# Fitting a nanobody to a mixed surface on an epoxide hydrolase fold

This site on a bacterial limonene-1,2-epoxide hydrolase domain-containing protein is rich in methionine and phenylalanine, with a lysine and an asparagine alongside. A binder has to cover the greasy surface without burying those polar groups unpartnered. All structures and outcomes here come from a predictive model, not from measurement, and real binding may differ.

Target sequence: MSTENEQLVTDFCNAWSRKDVDEILSYLAEDCFYHNIPMKPCVGHDQIRKFIEPFLKGAQSASFDIIHTASSSHVVMNERVDYFVMGDKNLALPVMGVFEIQDGKIAAWRDYFDMATFNQQMA

Starting nanobody: QLQLVESGGGLVQAGGSLRLSCTASGFSNYMGWFRQGPGKEREFVASIFVGDGGTYYADSVKGRFTISRDNAKNTLYLQMNSLKSEDTAVYYCAATDSMFGRLVEAYDYWGKGTRVTVSS

Numbering is sequential along each chain, not by an antibody scheme. Each design is built on and compared with the template, the best design so far, initially the starting nanobody.

## The hydrophobic patch and its borders

By the model's reckoning, Y30R+Y56D+S98T is a weaker binder than the template. Binder Tyr30 and Tyr56 hydrogen-bond to target Asn119, and Tyr30 also rests on target Met115. Trading these rings for charges may be costly, but the design has no reliable pose, and Thr98 could share the blame.

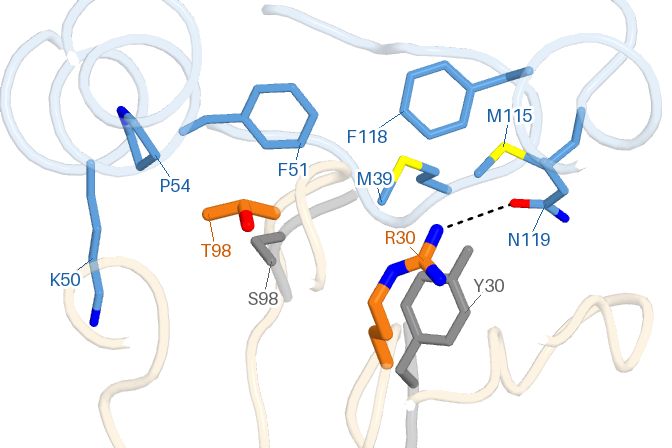
Y30R and S98T near target Met39, Phe51, Met115 and Asn119, with old side chains gray, new ones orange and target residues blue. Only one of the repeated predictions is pictured each time, with dashes for its possible hydrogen bonds; some don't hold up in repeat predictions, and the text doesn't count them.

The affinity of S98Y is estimated to be lower than the template's. Binder Ser98 only grazes target Met39 and Phe51, and with tyrosine the model cannot settle on a placement. There is probably too little room for a ring.

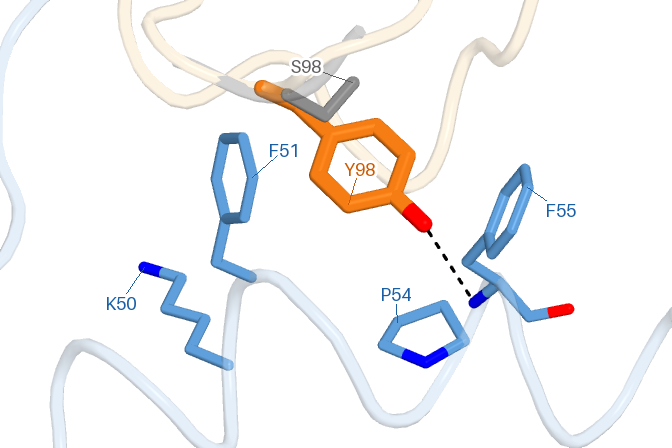
S98Y beside target Lys50, Phe51, Pro54 and Phe55.

Given F27W+F49Y+R102S, predicted binding drops. In the template, binder Phe27 meets target Lys40, binder Phe49 covers target Pro38, Met39 and Met115, and binder Arg102 hydrogen-bonds to the backbone of target Asn119. Tyr49 may bring a hydroxyl into nonpolar surroundings, but no dependable pose confirms this.

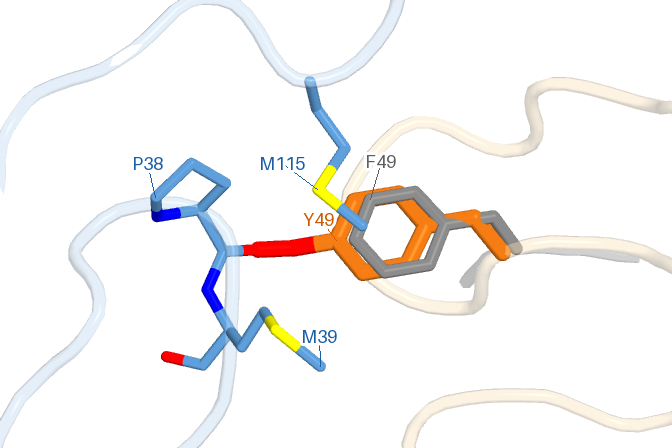
F49Y against target Pro38, Met39 and Met115.

The design bearing S98G+M99F+V104E is predicted to outperform the template by a wide margin, and replaces it. Like the methionine before it, binder Phe99 contacts target Met39, Phe51, Phe55 and Phe118, but it exchanges target Phe113 and Met115 for Asn36. A rigid ring plausibly suits this aromatic cluster, and a neighbouring glycine may help the loop seat it. Binder Glu104 makes no lasting contact.

Elsewhere, binder Tyr56 gains target Met122 and Ala123, binder Phe100 gains target Leu91, and binder Tyr30 lets go of target Met115 and Asn119. No single change can take the credit.

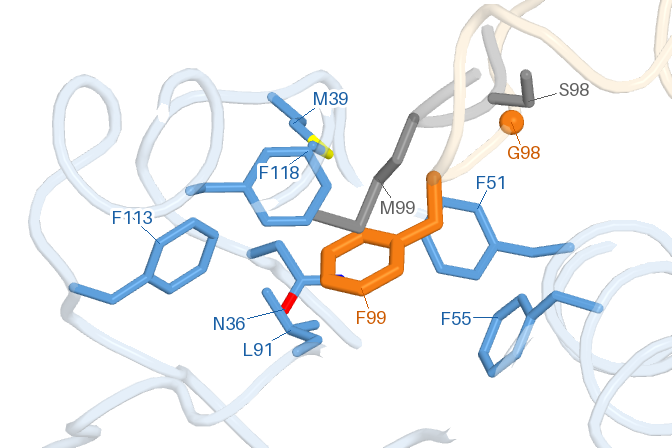
M99F and S98G among target Asn36, Met39, Phe51, Phe55 and Phe118.

## Around target Asn119 and Lys40

With Y56N, the binder is expected to underperform the template. Binder Tyr56 hydrogen-bonds to target Asn119 and lies along Asn119, Met122 and Ala123, whereas asparagine keeps only Ala123. Although polar, it seems too short to replace either the hydroxyl or the ring.

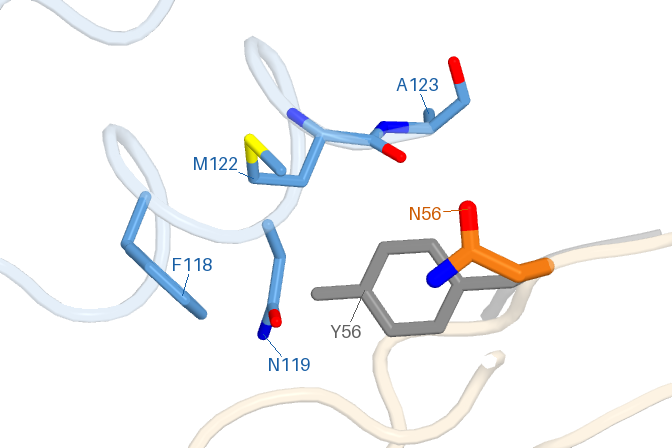
Y56N beside target Asn119, Met122 and Ala123.

The model rates F27W+N29D+R102F a weaker binder than the template. Binder Trp27 and Asp29 preserve the hydrogen bonds to target Lys40, and binder Phe102 reaches target Met122 and Ala123. Binder Tyr30 regains its contacts, but Tyr56, Phe100 and Leu103 lose target Met122, Leu91 and Phe55, respectively. These mixed shifts do not clearly explain the result.

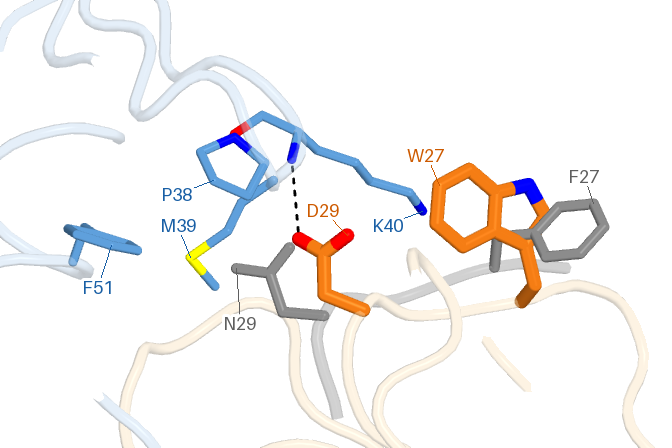
N29D and F27W near target Pro38, Met39 and Lys40.

For G53Y, estimated affinity is far below the template's. Binder Gly53 has no stable target contact, and the design cannot be placed with confidence, so contacts offer no explanation. The loop may need glycine's small size or backbone freedom.

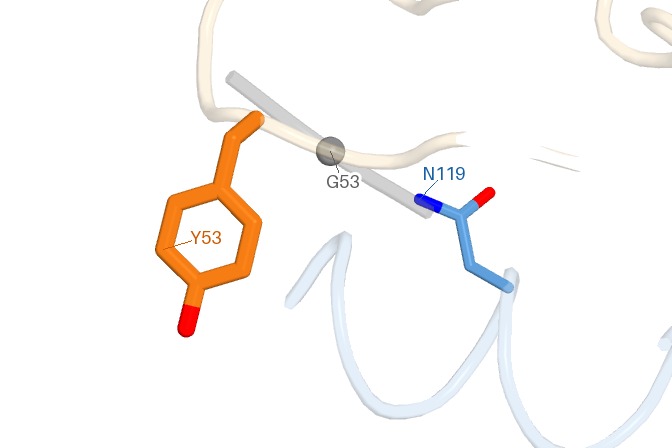
G53Y near target Asn119.

Given R102G, computed binding rises, and this design becomes the template. In the outgoing template, binder Arg102 sits close to target Lys89, another positive charge. Glycine makes no steady contact, so relief of repulsion is a plausible cause, as is a more pliable loop. The gain comes even though binder Phe99 loses target Asn36 and binder Phe100 loses target Met86 and Leu91.

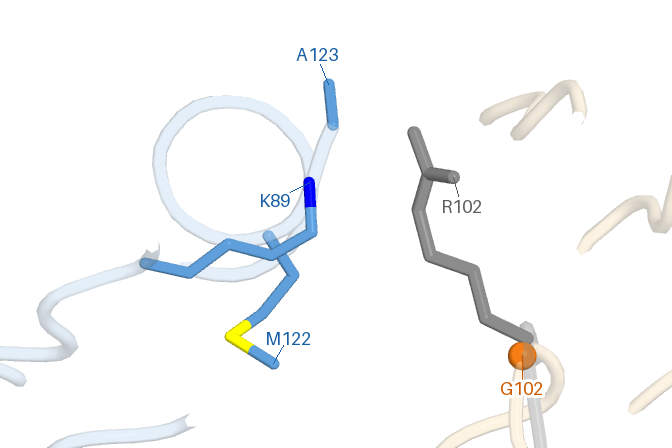
R102G with target Lys89, Met122 and Ala123.

## The CDR3 loop and its supporting contacts

The design bearing G98M is predicted to fall far short of the template. Binder Gly98 just brushes target Phe51, and methionine leaves no trustworthy pose. As with tyrosine earlier, crowding is the likely cause: light contact need not mean spare room.

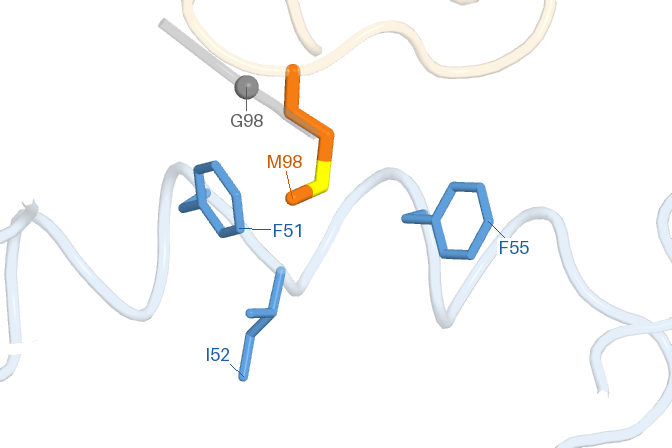
G98M laid onto the template's pose, near target Phe51, Ile52 and Phe55.

With G54L+G98F+F99L, the binder is expected to trail the template badly. Binder Gly54, at the edge of target Asn119, and Gly98 both gain bulk, while position 99 loses its ring. No convincing pose emerges. Crowding at 98 would fit the single changes there, though the others may contribute.

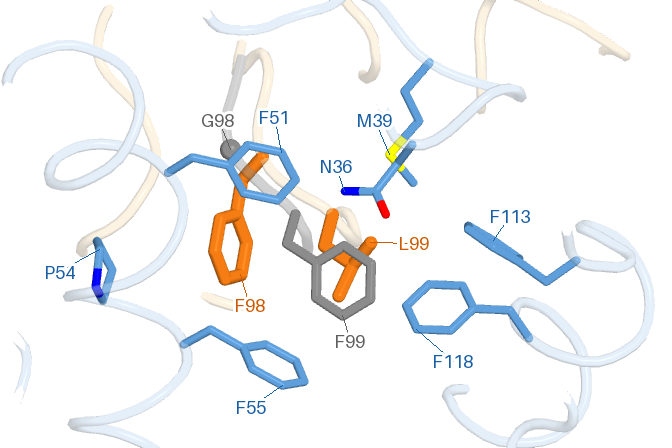
F99L and G98F among target Met39, Phe51, Phe55 and Phe118.

By the model's reckoning, D52N+D97L+F100L binds far more weakly than the template. Binder Asp52 hydrogen-bonds to target Asn119, binder Asp97 forms a salt bridge with target Lys40, and binder Phe100 lies against target Phe55, Phe118 and Met122. Leucine supplies neither a charge nor an aromatic face, but the new pose is uncertain and the costs cannot be separated.

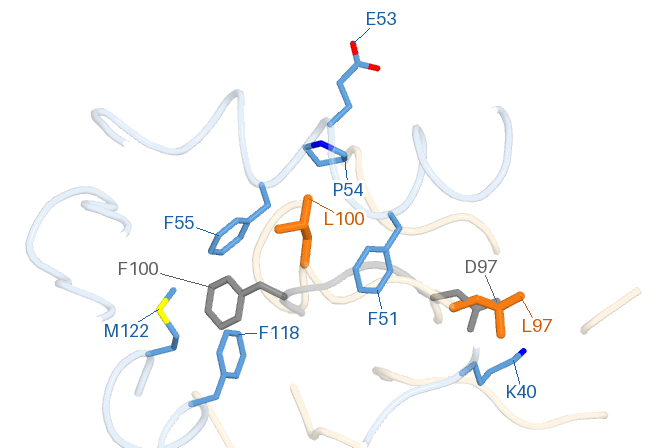
F100L and D97L laid onto the template's pose, with target Lys40, Phe55, Phe118 and Met122.

The affinity of D52H+Y56A+F99I is estimated to be much lower than the template's. The design replaces the binder side chains that hydrogen-bond to target Asn119 and puts a branched aliphatic residue where Phe99 meets the aromatic cluster. Either could matter, and the model finds no firm placement.

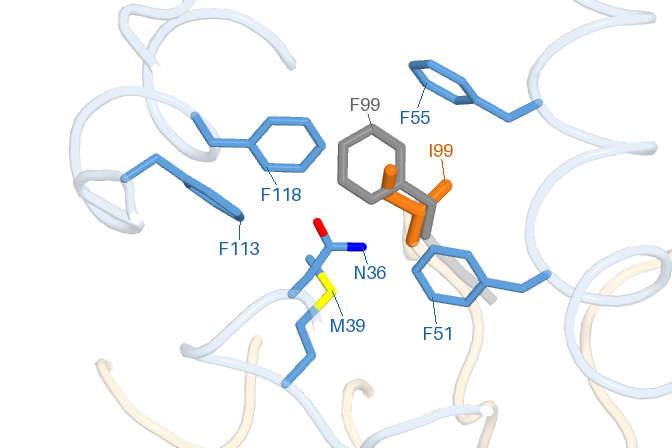
F99I among target Met39, Phe51, Phe55 and Phe118.

Given D97Y+G98Y+F99M, predicted binding drops sharply, and the pose is unresolved. Methionine at binder position 99 packs well in the starting nanobody, so suspicion falls more on bulk at 98 and on removing the acid that pairs with target Lys40.

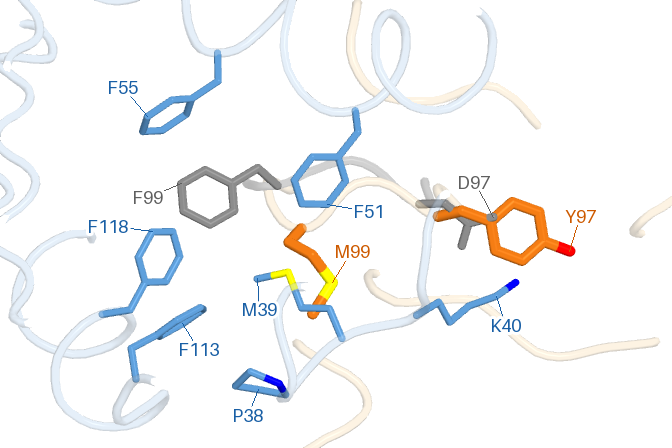
F99M and D97Y laid onto the template's pose, with target Met39, Lys40, Phe51 and Phe55.

## The rings around target Met39

The design bearing F49R performs far worse than the template in the prediction. Binder Phe49 covers target Pro38, Met39 and Met115, and arginine yields no credible pose. These nonpolar side chains offer no countercharge, so burying arginine against them is probably expensive.

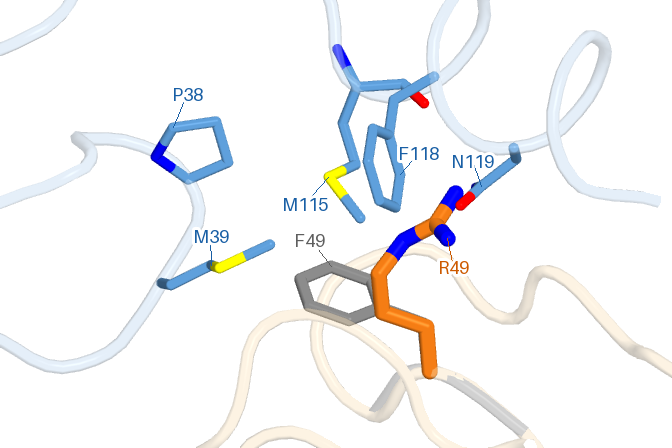
F49R laid onto the template's pose, against target Pro38, Met39 and Met115.

With F99T, the binder is expected to underperform the template. Binder Thr99 still touches target Phe51 and Phe55 and adds a hydrogen bond to the Phe51 backbone, but it loses target Met39 and Phe118. The new bond apparently does not repay the lost packing.

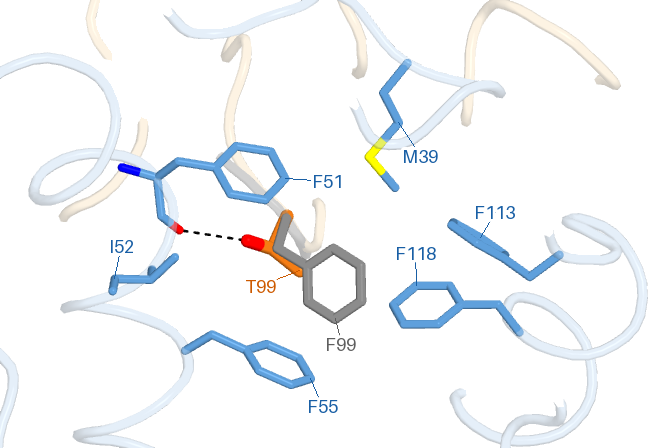
F99T among target Met39, Phe51, Phe55 and Phe118.

## The rim of the site

The model judges D52L+E105W+D108K a far weaker binder than the template. Leucine cannot reproduce binder Asp52's hydrogen bond to target Asn119. Binder Glu105 and Asp108 only skim target Pro54 and Lys50, respectively, although a lysine at 108 could repel the latter. Without a reliable pose, these remain guesses.

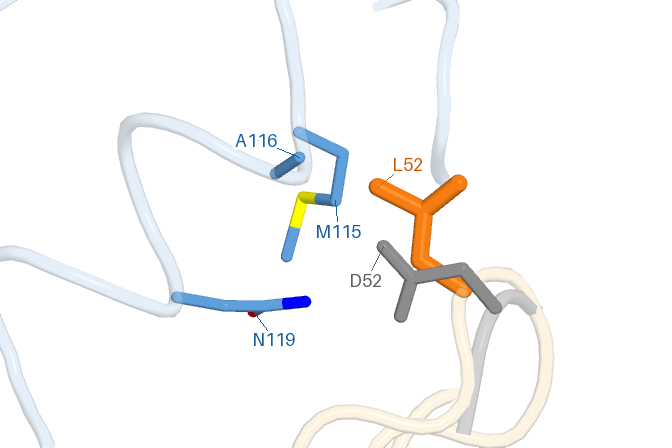
D52L laid onto the template's pose, near target Met115, Ala116 and Asn119.

For F49I+D97W+D108Y, estimated affinity is far below the template's. The binder loses its ring at 49, its salt bridge to target Lys40 and an acid near target Lys50. The model cannot place the design securely, and no one loss can be singled out.

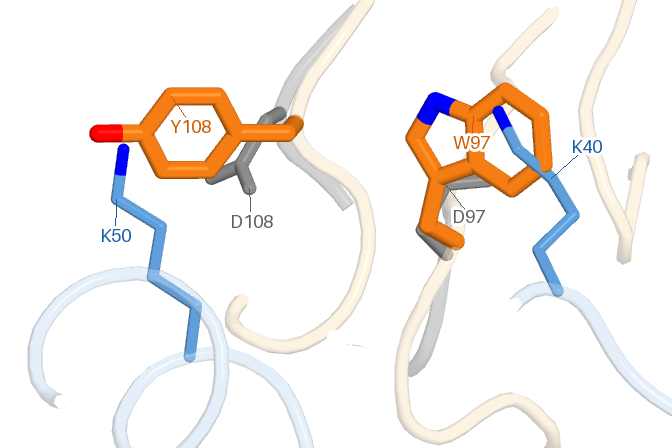
D97W and D108Y laid onto the template's pose, beside target Lys40 and Lys50.

Given L103V, predicted binding stays about level, and the template is kept. Binder Leu103 contacts target Phe55 and Met86, while the shorter valine rests on target Pro54. One hydrophobic contact seems able to stand in for another here.

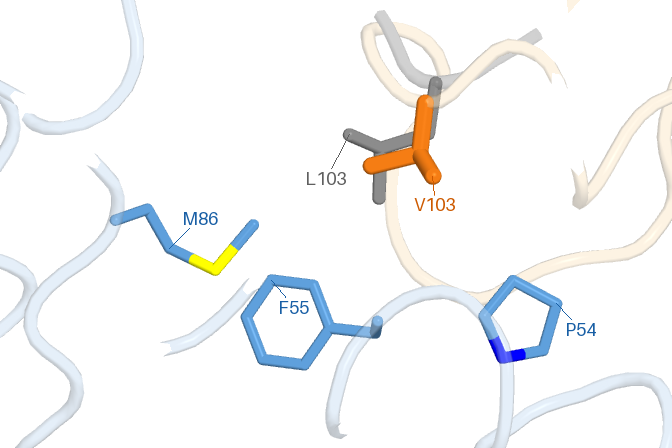
L103V near target Pro54, Phe55 and Met86.

## The whole interface

The best design overall carries S98G+M99F+R102G+V104E. It is predicted to bind far better than the starting nanobody, with moderate confidence in the modelled interface.

Final sequence: QLQLVESGGGLVQAGGSLRLSCTASGFSNYMGWFRQGPGKEREFVASIFVGDGGTYYADSVKGRFTISRDNAKNTLYLQMNSLKSEDTAVYYCAATDGFFGGLEEAYDYWGKGTRVTVSS

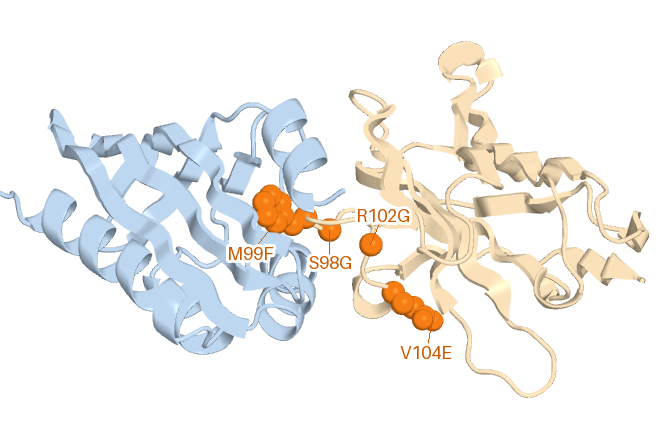
The final complex, with the target pale blue, the binder pale orange and side chains that differ from the start as orange spheres.

The predictions favor aromatic side chains over the target's hydrophobic patch: binder Phe99 against target Met39, Phe51, Phe55 and Phe118, and binder Phe49 against target Pro38, Met39 and Met115. Binder Phe100 extends this cover, and position 103 accepts leucine or valine.

At the borders they favor polar partners: binder Tyr56 and Asp52 for target Asn119, and binder Asp97 for target Lys40, supported by hydrogen bonds from binder Asn29 and the Phe27 backbone. The case for binder Phe49, Tyr56 and Phe99 rests on single changes, whereas Asp52, Asp97 and Phe100 are only changed in combination.

The predictions also favor glycine at binder positions 53, 98 and 102. They argue against bulk at 53 or 98, arginine at 49, short polar replacements for the rings at 56 and 99, and a positive charge near target Lys89.